Designing an antibody Fv against a Pseudomonas DUF3077 protein

Our target is a DUF3077 domain-containing protein from Pseudomonas, with this sequence: MKKPIPDPPCIRNTSHYYLINPDLNPADALTHTLELMSGIKTTLDEYICANAGEPGVPMLVNTVHQVQMVQALTSFVLQRDEQAP

We start from this antibody Fv, its heavy chain (HC) and light chain (LC) each numbered sequentially: VH: EVQLVESGGGLVQPGGSLRLSCAASGFRFSIYEMHWVRQAPGKGLEWVAVIDVLTGYTAYADSVKGRFTISADTSKNTAYLQMNSLRAEDTAVYYCARTKQVGSTYFAYWGQGTLVTVSS VL: DIQMTQSPSSLSASVGDRVTITCRASQDIYSYLAWYQQKPGKAPKLLIYSASSLQSGVPSRFSGSGSGTDFTLTISSLQPEDFATYYCQQQLLTKGTFGQGTKVEIK

In silico complex, binder last:
């Protein structure tokens, strides 16, 4: 994607972390949260698959469980919000 | 109510191509994983492919990797399985399946299946 | 990949019998296991998830147990509608693999 010619000033946060747009609506925030969680789960699944039997893997499986719970709770709220309006 | 309807099965010659569709309704299609599972006549279930509709992540069984492509169109609430270079061993009923909830992999919802026959 | 092996491949039983089907994983899958029922010409139906949790609408005569590599599906009193093929599936990985199936037939 071609980066626009800088809107001066293109202020780079030294941390290079997200800045949350104050106009972000809750449904989009929840959807983005699910996207990040799905990416994390996929990374963990791949590592667990490649490293079966290693001593640290049970801790990562437990982490996958926590990610799945976050996904379930987030999607529950998102789906209820859509039906509620 | 969650509904999945497969279509696009039929008779095709070895080396041919076919595209299966899975029309989905009754849920927010864009945030779920959609899976294809097949069953050869008289045989057991074999997982084929997944797409995470939200992220676009895909994965395939080794038996179909490089020949099949799973995709989704959120504007039509439909998942697809493009099957190329078909072989006799690809003959099966193809089911689409949705997980019980986002994040889980338990297949709580299944379509009725569509038959693909690869034969000369 | 995680291999799932079911035992027995088939069994014959009478109505009222207690039926036990086993499933073994090639590696530790903790409690990430599902059981499905399939009748001829029909799509599979989820019975048990997370090794022991009963899916909504499934009769209480079905139960699941086990963790790690060894899992069991039990039907406490077999009914005429339970004659079917049963599959286990590991759910630890997104690439969920199925056991080969166990056919429960009328004696």
């Amino acid at each position: 994607m071609k980066k626009p010619i800088p809107d001066p000033p293109c202020i780079r946060n030294t941390s290079h972390y997200y800045l949350i747009n104050p106009d972000l609506n809750p449904a989009d925030a929840l959807t983005h949260t699910l996207e990040l969680m799905s990416g994390i789960k996929t990374t963990l699944d791949e590592y667990i698959c490649a490293n079966a039997g290693e001593p640290g893997v049970p801790m990562l499986v437990n982490t996958v469980h926590q990610v799945q719970m976050v996904q379930a709770l987030t999607s529950f709220v998102l789906q209820r919000d859509e039906q509620a309006p | 109510e969650v509904q999945l309807v497969e279509s696009g099965g039929g008779l095709v010659q070895p080396g041919g191509s076919l595209r299966l569709s899975c029309a989905a309704s009754g849920f927010r299609f864009s945030i779920y994983e959609m899976h294809w599972v097949r069953q050869a006549p008289g045989k057991g279930l074999e997982w084929v492919a997944v797409i995470d509709v939200l992220t676009g992540y895909t994965a395939y069984a080794d038996s179909v990797k490089g020949r099949f492509t799973i995709s989704a169109d959120t504007s039509k609430n439909t998942a697809y399985l493009q099957m190329n270079s078909l072989r006799a061993e690809d003959t099966a009923v193809y089911y689409c399946a949705r997980t019980k909830q986002v994040g889980s992999t338990y297949f709580a919802y299944w379509g009725q299946g569509t038959l693909v026959t690869v034969s000369s | 990949d995680i291999q799932m092996t079911q035992s027995p491949s088939s069994l014959s039983a009478s109505v009222g019998d207690r039926v036990t089907i086993t499933c073994r994983a090639s590696q530790d899958i903790y409690s990430y296991l599902a059981w499905y029922q399939q009748k001829p010409g029909k799509a599979p139906k989820l019975l048990i998830y997370s090794a022991s949790s009963l899916q909504s609408g499934v009769p209480s005569r079905f139960s699941g147990s086990g963790s790690g590599t060894d899992f069991t599906l039990t039907i406490s009193s077999l009914q005429p509608e339970d004659f079917a093929t049963y599959y286990c599936q590991q759910q630890l990985l997104t690439k969920g693999t199925f056991g080969q199936g166990t056919k429960v037939e009328i004696k």

Nothing here is measured in a lab: both the structures and the effects of substitutions are computer predictions.

We begin with HC T55R and HC Y57H, both in CDR-H2, where the threonine rests against target E35 and the tyrosine against target T42. The pair is predicted to be neutral, so the starting design remains the current lead. The arginine reaches further, touching target E35, S38 and G39 and hydrogen bonding to S38 and T42. But the histidine only grazes T42, and CDR-H1 loses packing against target Q79, so gains and losses may cancel.

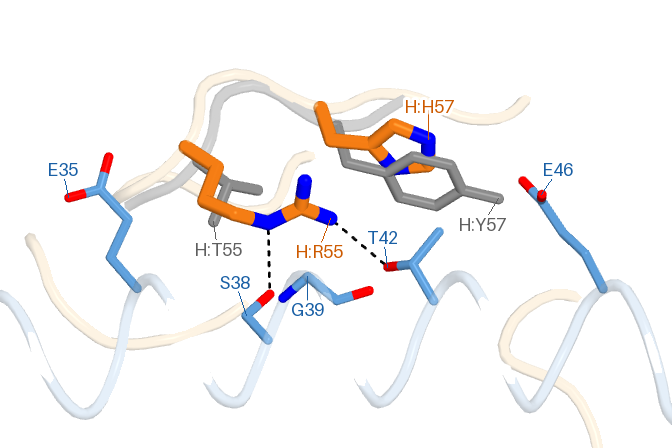
HC T55R and HC Y57H near target E35, S38, G39, T42 and E46, with old side chains gray, new ones orange and target residues blue. Here and below, any dashes link polar atoms that lie close in one sampled model; the text follows the consensus of the predictions, so the two can differ.

The next candidate combines HC V102L in CDR-H3 with LC L93I in CDR-L3. The valine sits against target S75, the leucine against target C49. This candidate ranks worse and is set aside. Its position on the target cannot be modelled reliably, so we have no contacts to explain why such conservative changes matter.

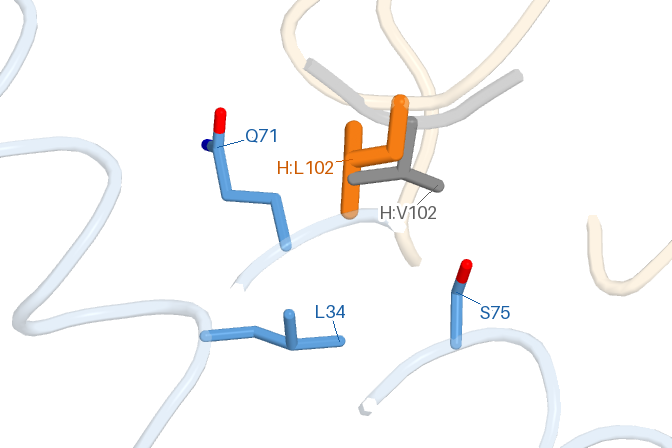
HC V102L with target L34, Q71 and S75.

Now consider HC R28K, HC L54M and HC Y57L. The arginine, in CDR-H1, lies against target L78 and forms a salt bridge with E82. In CDR-H2, the leucine covers target L34 and E35, and the tyrosine meets T42. Together the substitutions are predicted to impair binding, and we drop them. Again no dependable structure emerges, and we cannot single out a cause.

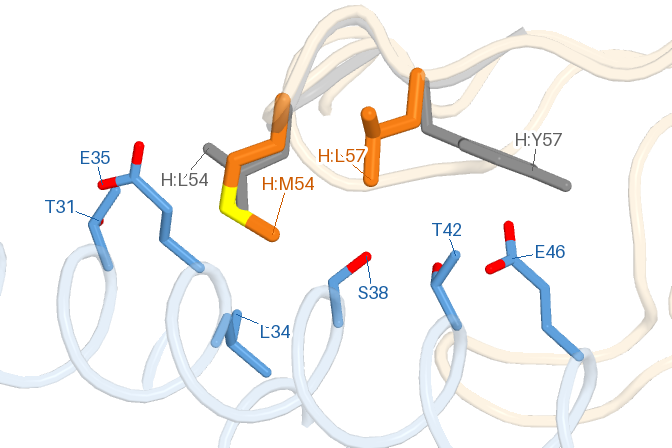
HC L54M and HC Y57L with target L34, E35, T42 and E46.

LC K95R changes a CDR-L3 lysine that has no consistent contact with the target. The predicted effect is positive, and this becomes the current lead. The arginine makes no lasting contact either, but its neighbor LC T94 gains a backbone hydrogen bond to target D45. The benefit may therefore be indirect, through how the loop sits.

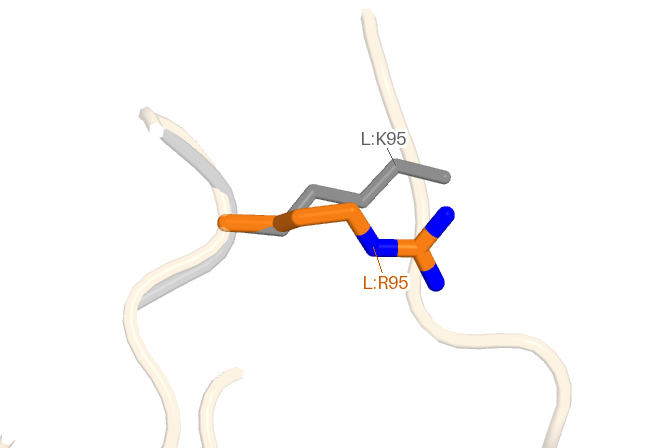
LC K95R, with no target residue near enough to be drawn.

On that background come HC T55P and LC L93E. The threonine touches target E35, while the leucine lies against target I48 and C49. The candidate is predicted to bind more weakly, and neither change is kept. Proline only brushes target E35 and S38, and the glutamate keeps C49 but loses I48. Nearby light-chain contacts shift, and a salt bridge from HC E33 to target K41 disappears. A charge probably suits this nonpolar patch poorly, though proline could also strain CDR-H2.

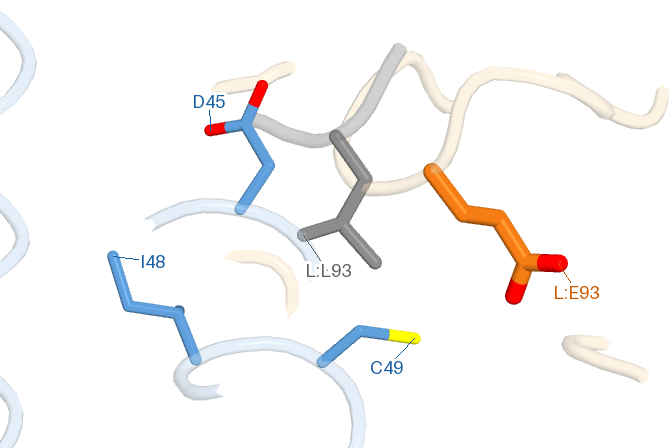
LC L93E with target D45, I48 and C49.

What about HC G103E alone? This CDR-H3 glycine hydrogen bonds through its backbone to target K41 and Q68. The substitution is predicted to be deleterious, so glycine stays. The glutamate lies against target Q68, Q71 and A72, and the backbone bonds are absent here. Where a loop runs this close to a helix, a long, charged side chain may be hard to accommodate.

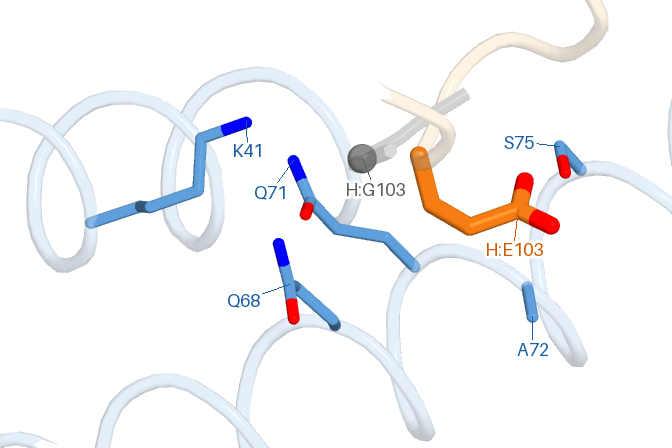
HC G103E with target K41, Q68, Q71 and A72.

Next are HC T105Y and LC G96S. The CDR-H3 threonine scarcely reaches target K41, and the CDR-L3 glycine has no regular partner on the target. The pair is predicted to improve binding, and both enter the current lead. The tyrosine now packs against K41, while the serine still makes no steady contact. An aromatic ring lying along lysine's hydrocarbon stem is a plausible reason, although we cannot exclude an effect of serine on its loop.

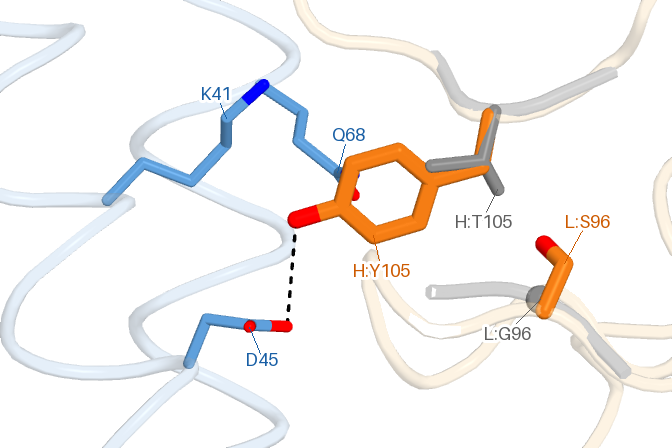
HC T105Y and LC G96S with target K41, D45 and Q68.

The following candidate carries HC Y57H, LC Y32D and LC T94S. At this stage HC Y57 touches target T42 and E46, hydrogen bonding to the latter. LC Y32, in CDR-L1, leans on target V61, and LC T94 bonds to target D45 through both backbone and side chain. The combination ranks better, and we carry all three forward. The histidine keeps the T42 contact and the E46 bond, the serine keeps both bonds to D45, and the aspartate trades V61 for a hydrogen bond to target H65. That new polar pairing may contribute, but no candidate isolates it.

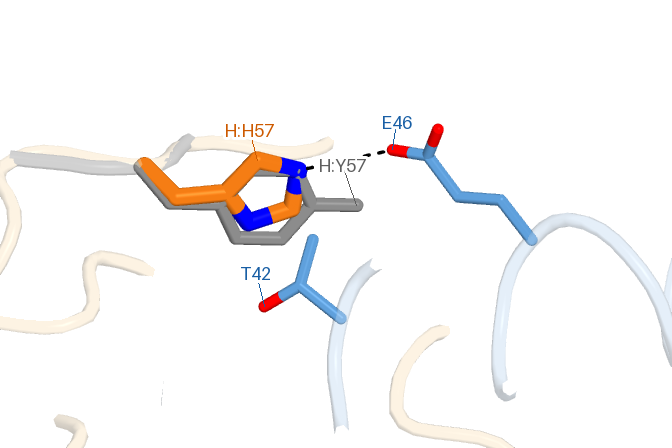
HC Y57H with target T42 and E46.

Now HC G103E is paired with LC S31Y. The glycine still bonds to target K41 and Q68, and the CDR-L1 serine has no stable contact. The predicted effect is negative, leaving the current lead unchanged. The tyrosine reaches target H65, and this time the glutamate preserves the backbone bonds, so their loss cannot explain both glutamate results. Elsewhere, the HC E33 salt bridge to target K41 goes, as do contacts with target S38 and Q79. A side chain at HC 103 may simply be awkward to fit, with the cost appearing in different places.

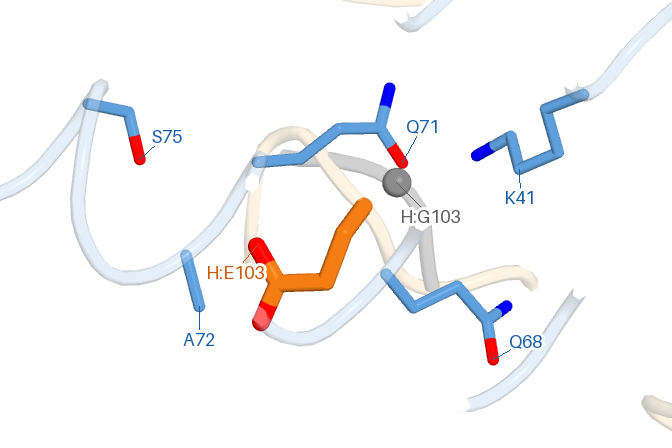
HC G103E among target K41, Q68, Q71, A72 and S75.

We turn to HC D52A and HC A108K. The CDR-H2 aspartate hydrogen bonds to target S38, while the CDR-H3 alanine has no persistent contact. This candidate is predicted to bind more tightly and takes over as the current lead. The new alanine hardly meets S38, the lysine finds no steady partner, and HC Y32 loses packing on target Q79, so the contacts do not explain the gain. Both changes make the binder more positive, which might suit a site containing target E35, D45 and E46.

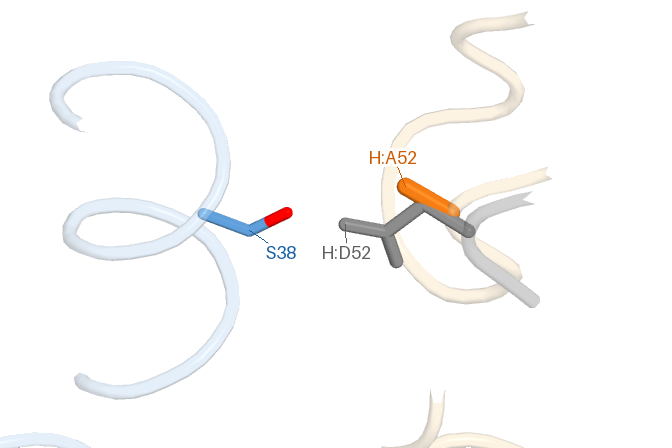
HC D52A beside target S38.

HC L54Y replaces the leucine that covers target L34 and E35. It ranks far worse, and we keep leucine. Tyrosine holds on to E35 but loses L34. Because this substitution comes alone, the effect belongs to this position: probably the larger, flat ring cannot reproduce the hydrophobic fit between two leucines.

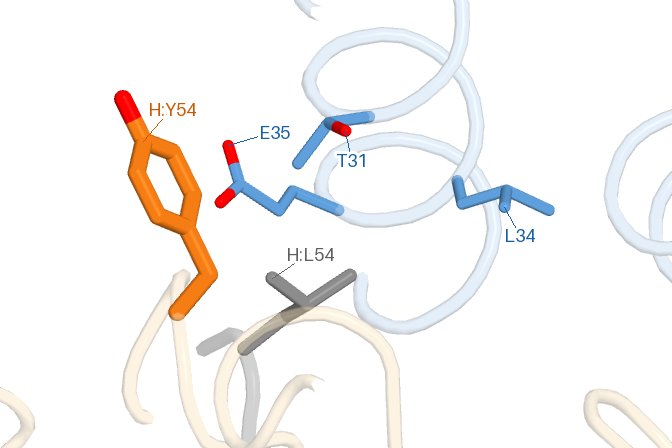
HC L54Y with target T31, L34 and E35.

Another candidate restores three starting residues, through HC Y105T, LC D32Y and LC S94T. In the current lead, the tyrosine lies along target K41 and also hydrogen bonds to D45, the aspartate bonds to target H65, and the serine bonds to D45. The reversal is predicted to impair binding and is not adopted. HC T105 merely grazes target Q68, LC Y32 returns to target V61, and LC T94 retains the D45 bonds. The first two changes therefore look the likelier causes.

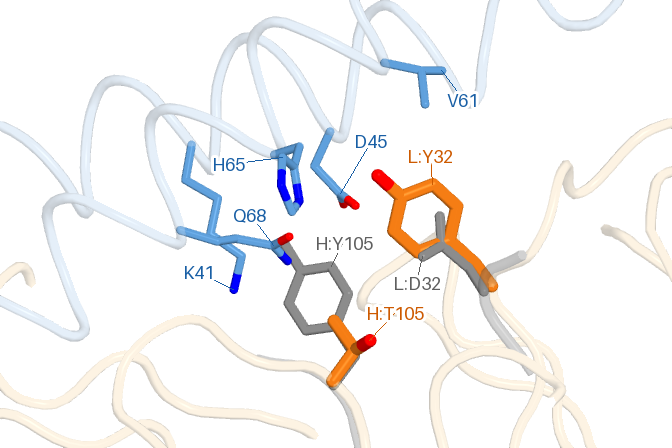
LC D32Y and HC Y105T with target K41, D45, V61, H65 and Q68.

Take HC I31N with HC T55S. The CDR-H1 isoleucine nestles among target L34, L78 and Q79, and the threonine touches target E35. The predicted effect is strongly negative, so both are discarded. There is no trustworthy bound structure to inspect. A polar amide would plausibly be a poor partner for two leucines, but the serine may share the responsibility.

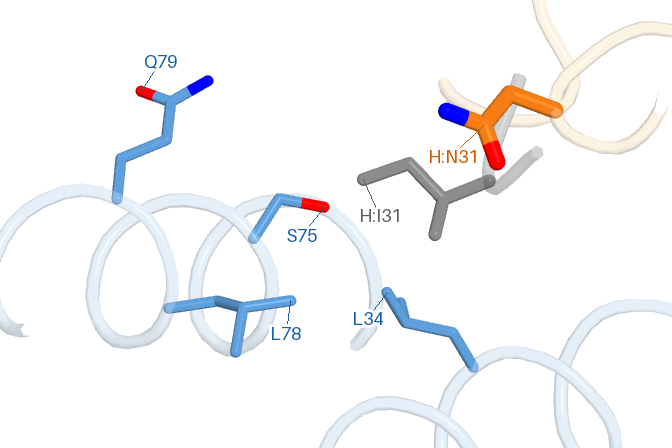
HC I31N with target L34, S75, L78 and Q79.

HC I31M changes that same isoleucine, this time alongside HC Q101L, at a CDR-H3 glutamine that only skims target A72. This pair is predicted to bind much more weakly, and the current lead stands. The placement is again too uncertain to read contacts from. Methionine is nonpolar, so isoleucine's branched shape may matter as well as its hydrophobicity, unless the loss comes from replacing the glutamine.

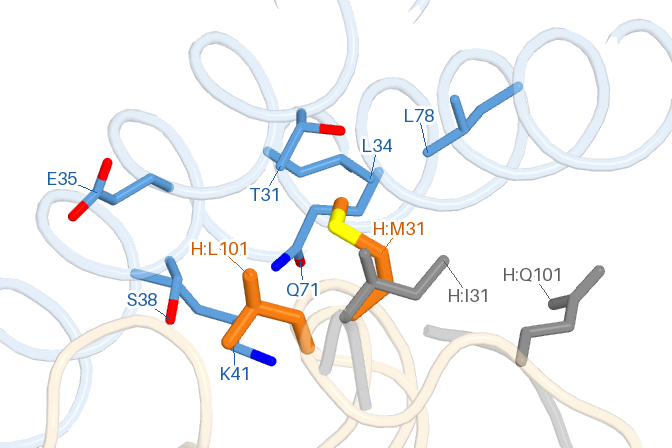
HC I31M and HC Q101L, laid onto the earlier design's pose, with target residues including L34, S38, Q71 and L78.

LC Y30M replaces a CDR-L1 tyrosine that spans target P58 and V61. The candidate ranks about the same, and tyrosine is retained. Methionine keeps V61 and gives up P58, suggesting that the P58 contact is dispensable when a nonpolar side chain still covers V61.

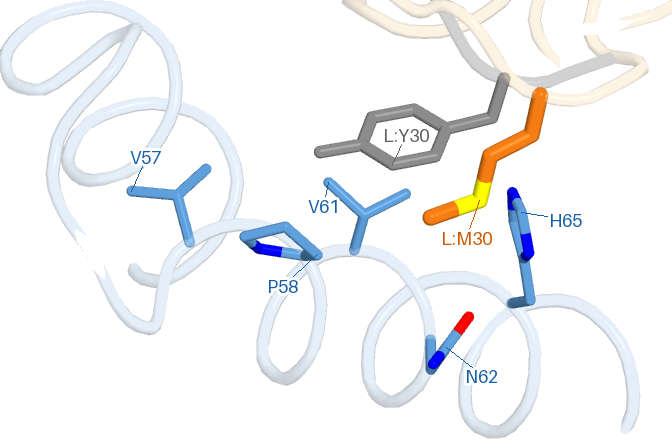
LC Y30M with target V57, P58, V61, N62 and H65.

The best design overall is thus the current lead, with HC D52A, Y57H, T105Y and A108K, and LC Y32D, T94S, K95R and G96S. It ranks far better than the start, and its interface is predicted with confidence. Its sequence is: VH: EVQLVESGGGLVQPGGSLRLSCAASGFRFSIYEMHWVRQAPGKGLEWVAVIAVLTGHTAYADSVKGRFTISADTSKNTAYLQMNSLRAEDTAVYYCARTKQVGSYYFKYWGQGTLVTVSS VL: DIQMTQSPSSLSASVGDRVTITCRASQDIYSDLAWYQQKPGKAPKLLIYSASSLQSGVPSRFSGSGSGTDFTLTISSLQPEDFATYYCQQQLLSRSTFGQGTKVEIK

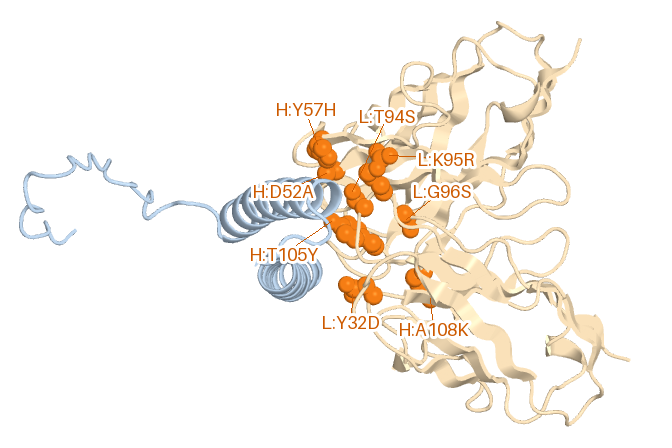
The whole final complex, with the target pale blue, the binder pale orange and side chains that differ from the start as orange spheres.

So what does this target want? Around target L34 and L78, the predictions favor branched hydrophobic side chains: leucine at HC 54, where the evidence is clearest, and isoleucine at HC 31. Nearby, the favored design keeps HC R28 paired with target E82 and HC V102 against target S75. On the light chain, LC L93 covers target I48 and C49, with LC R95 also reaching C49, while target V61 takes LC L92 and either tyrosine or methionine at LC 30.

In the polar center, the predictions favor surrounding target K41 with the charge of HC E33, the backbone of HC G103 and the ring of HC Y105. They also favor hydrogen bonding partners at HC Y105 and LC S94 for target D45, HC H57 for target E46, and LC D32 for target H65, although these arrive in combinations and their separate contributions are uncertain.

The predictions argue against tyrosine at HC 54 and glutamate at HC 103 and, less directly, against replacing HC I31 or putting a negative charge at LC 93. Added contacts alone do not ensure better predicted binding; the favored design preserves its hydrophobic fits while adjusting the polar residues around them.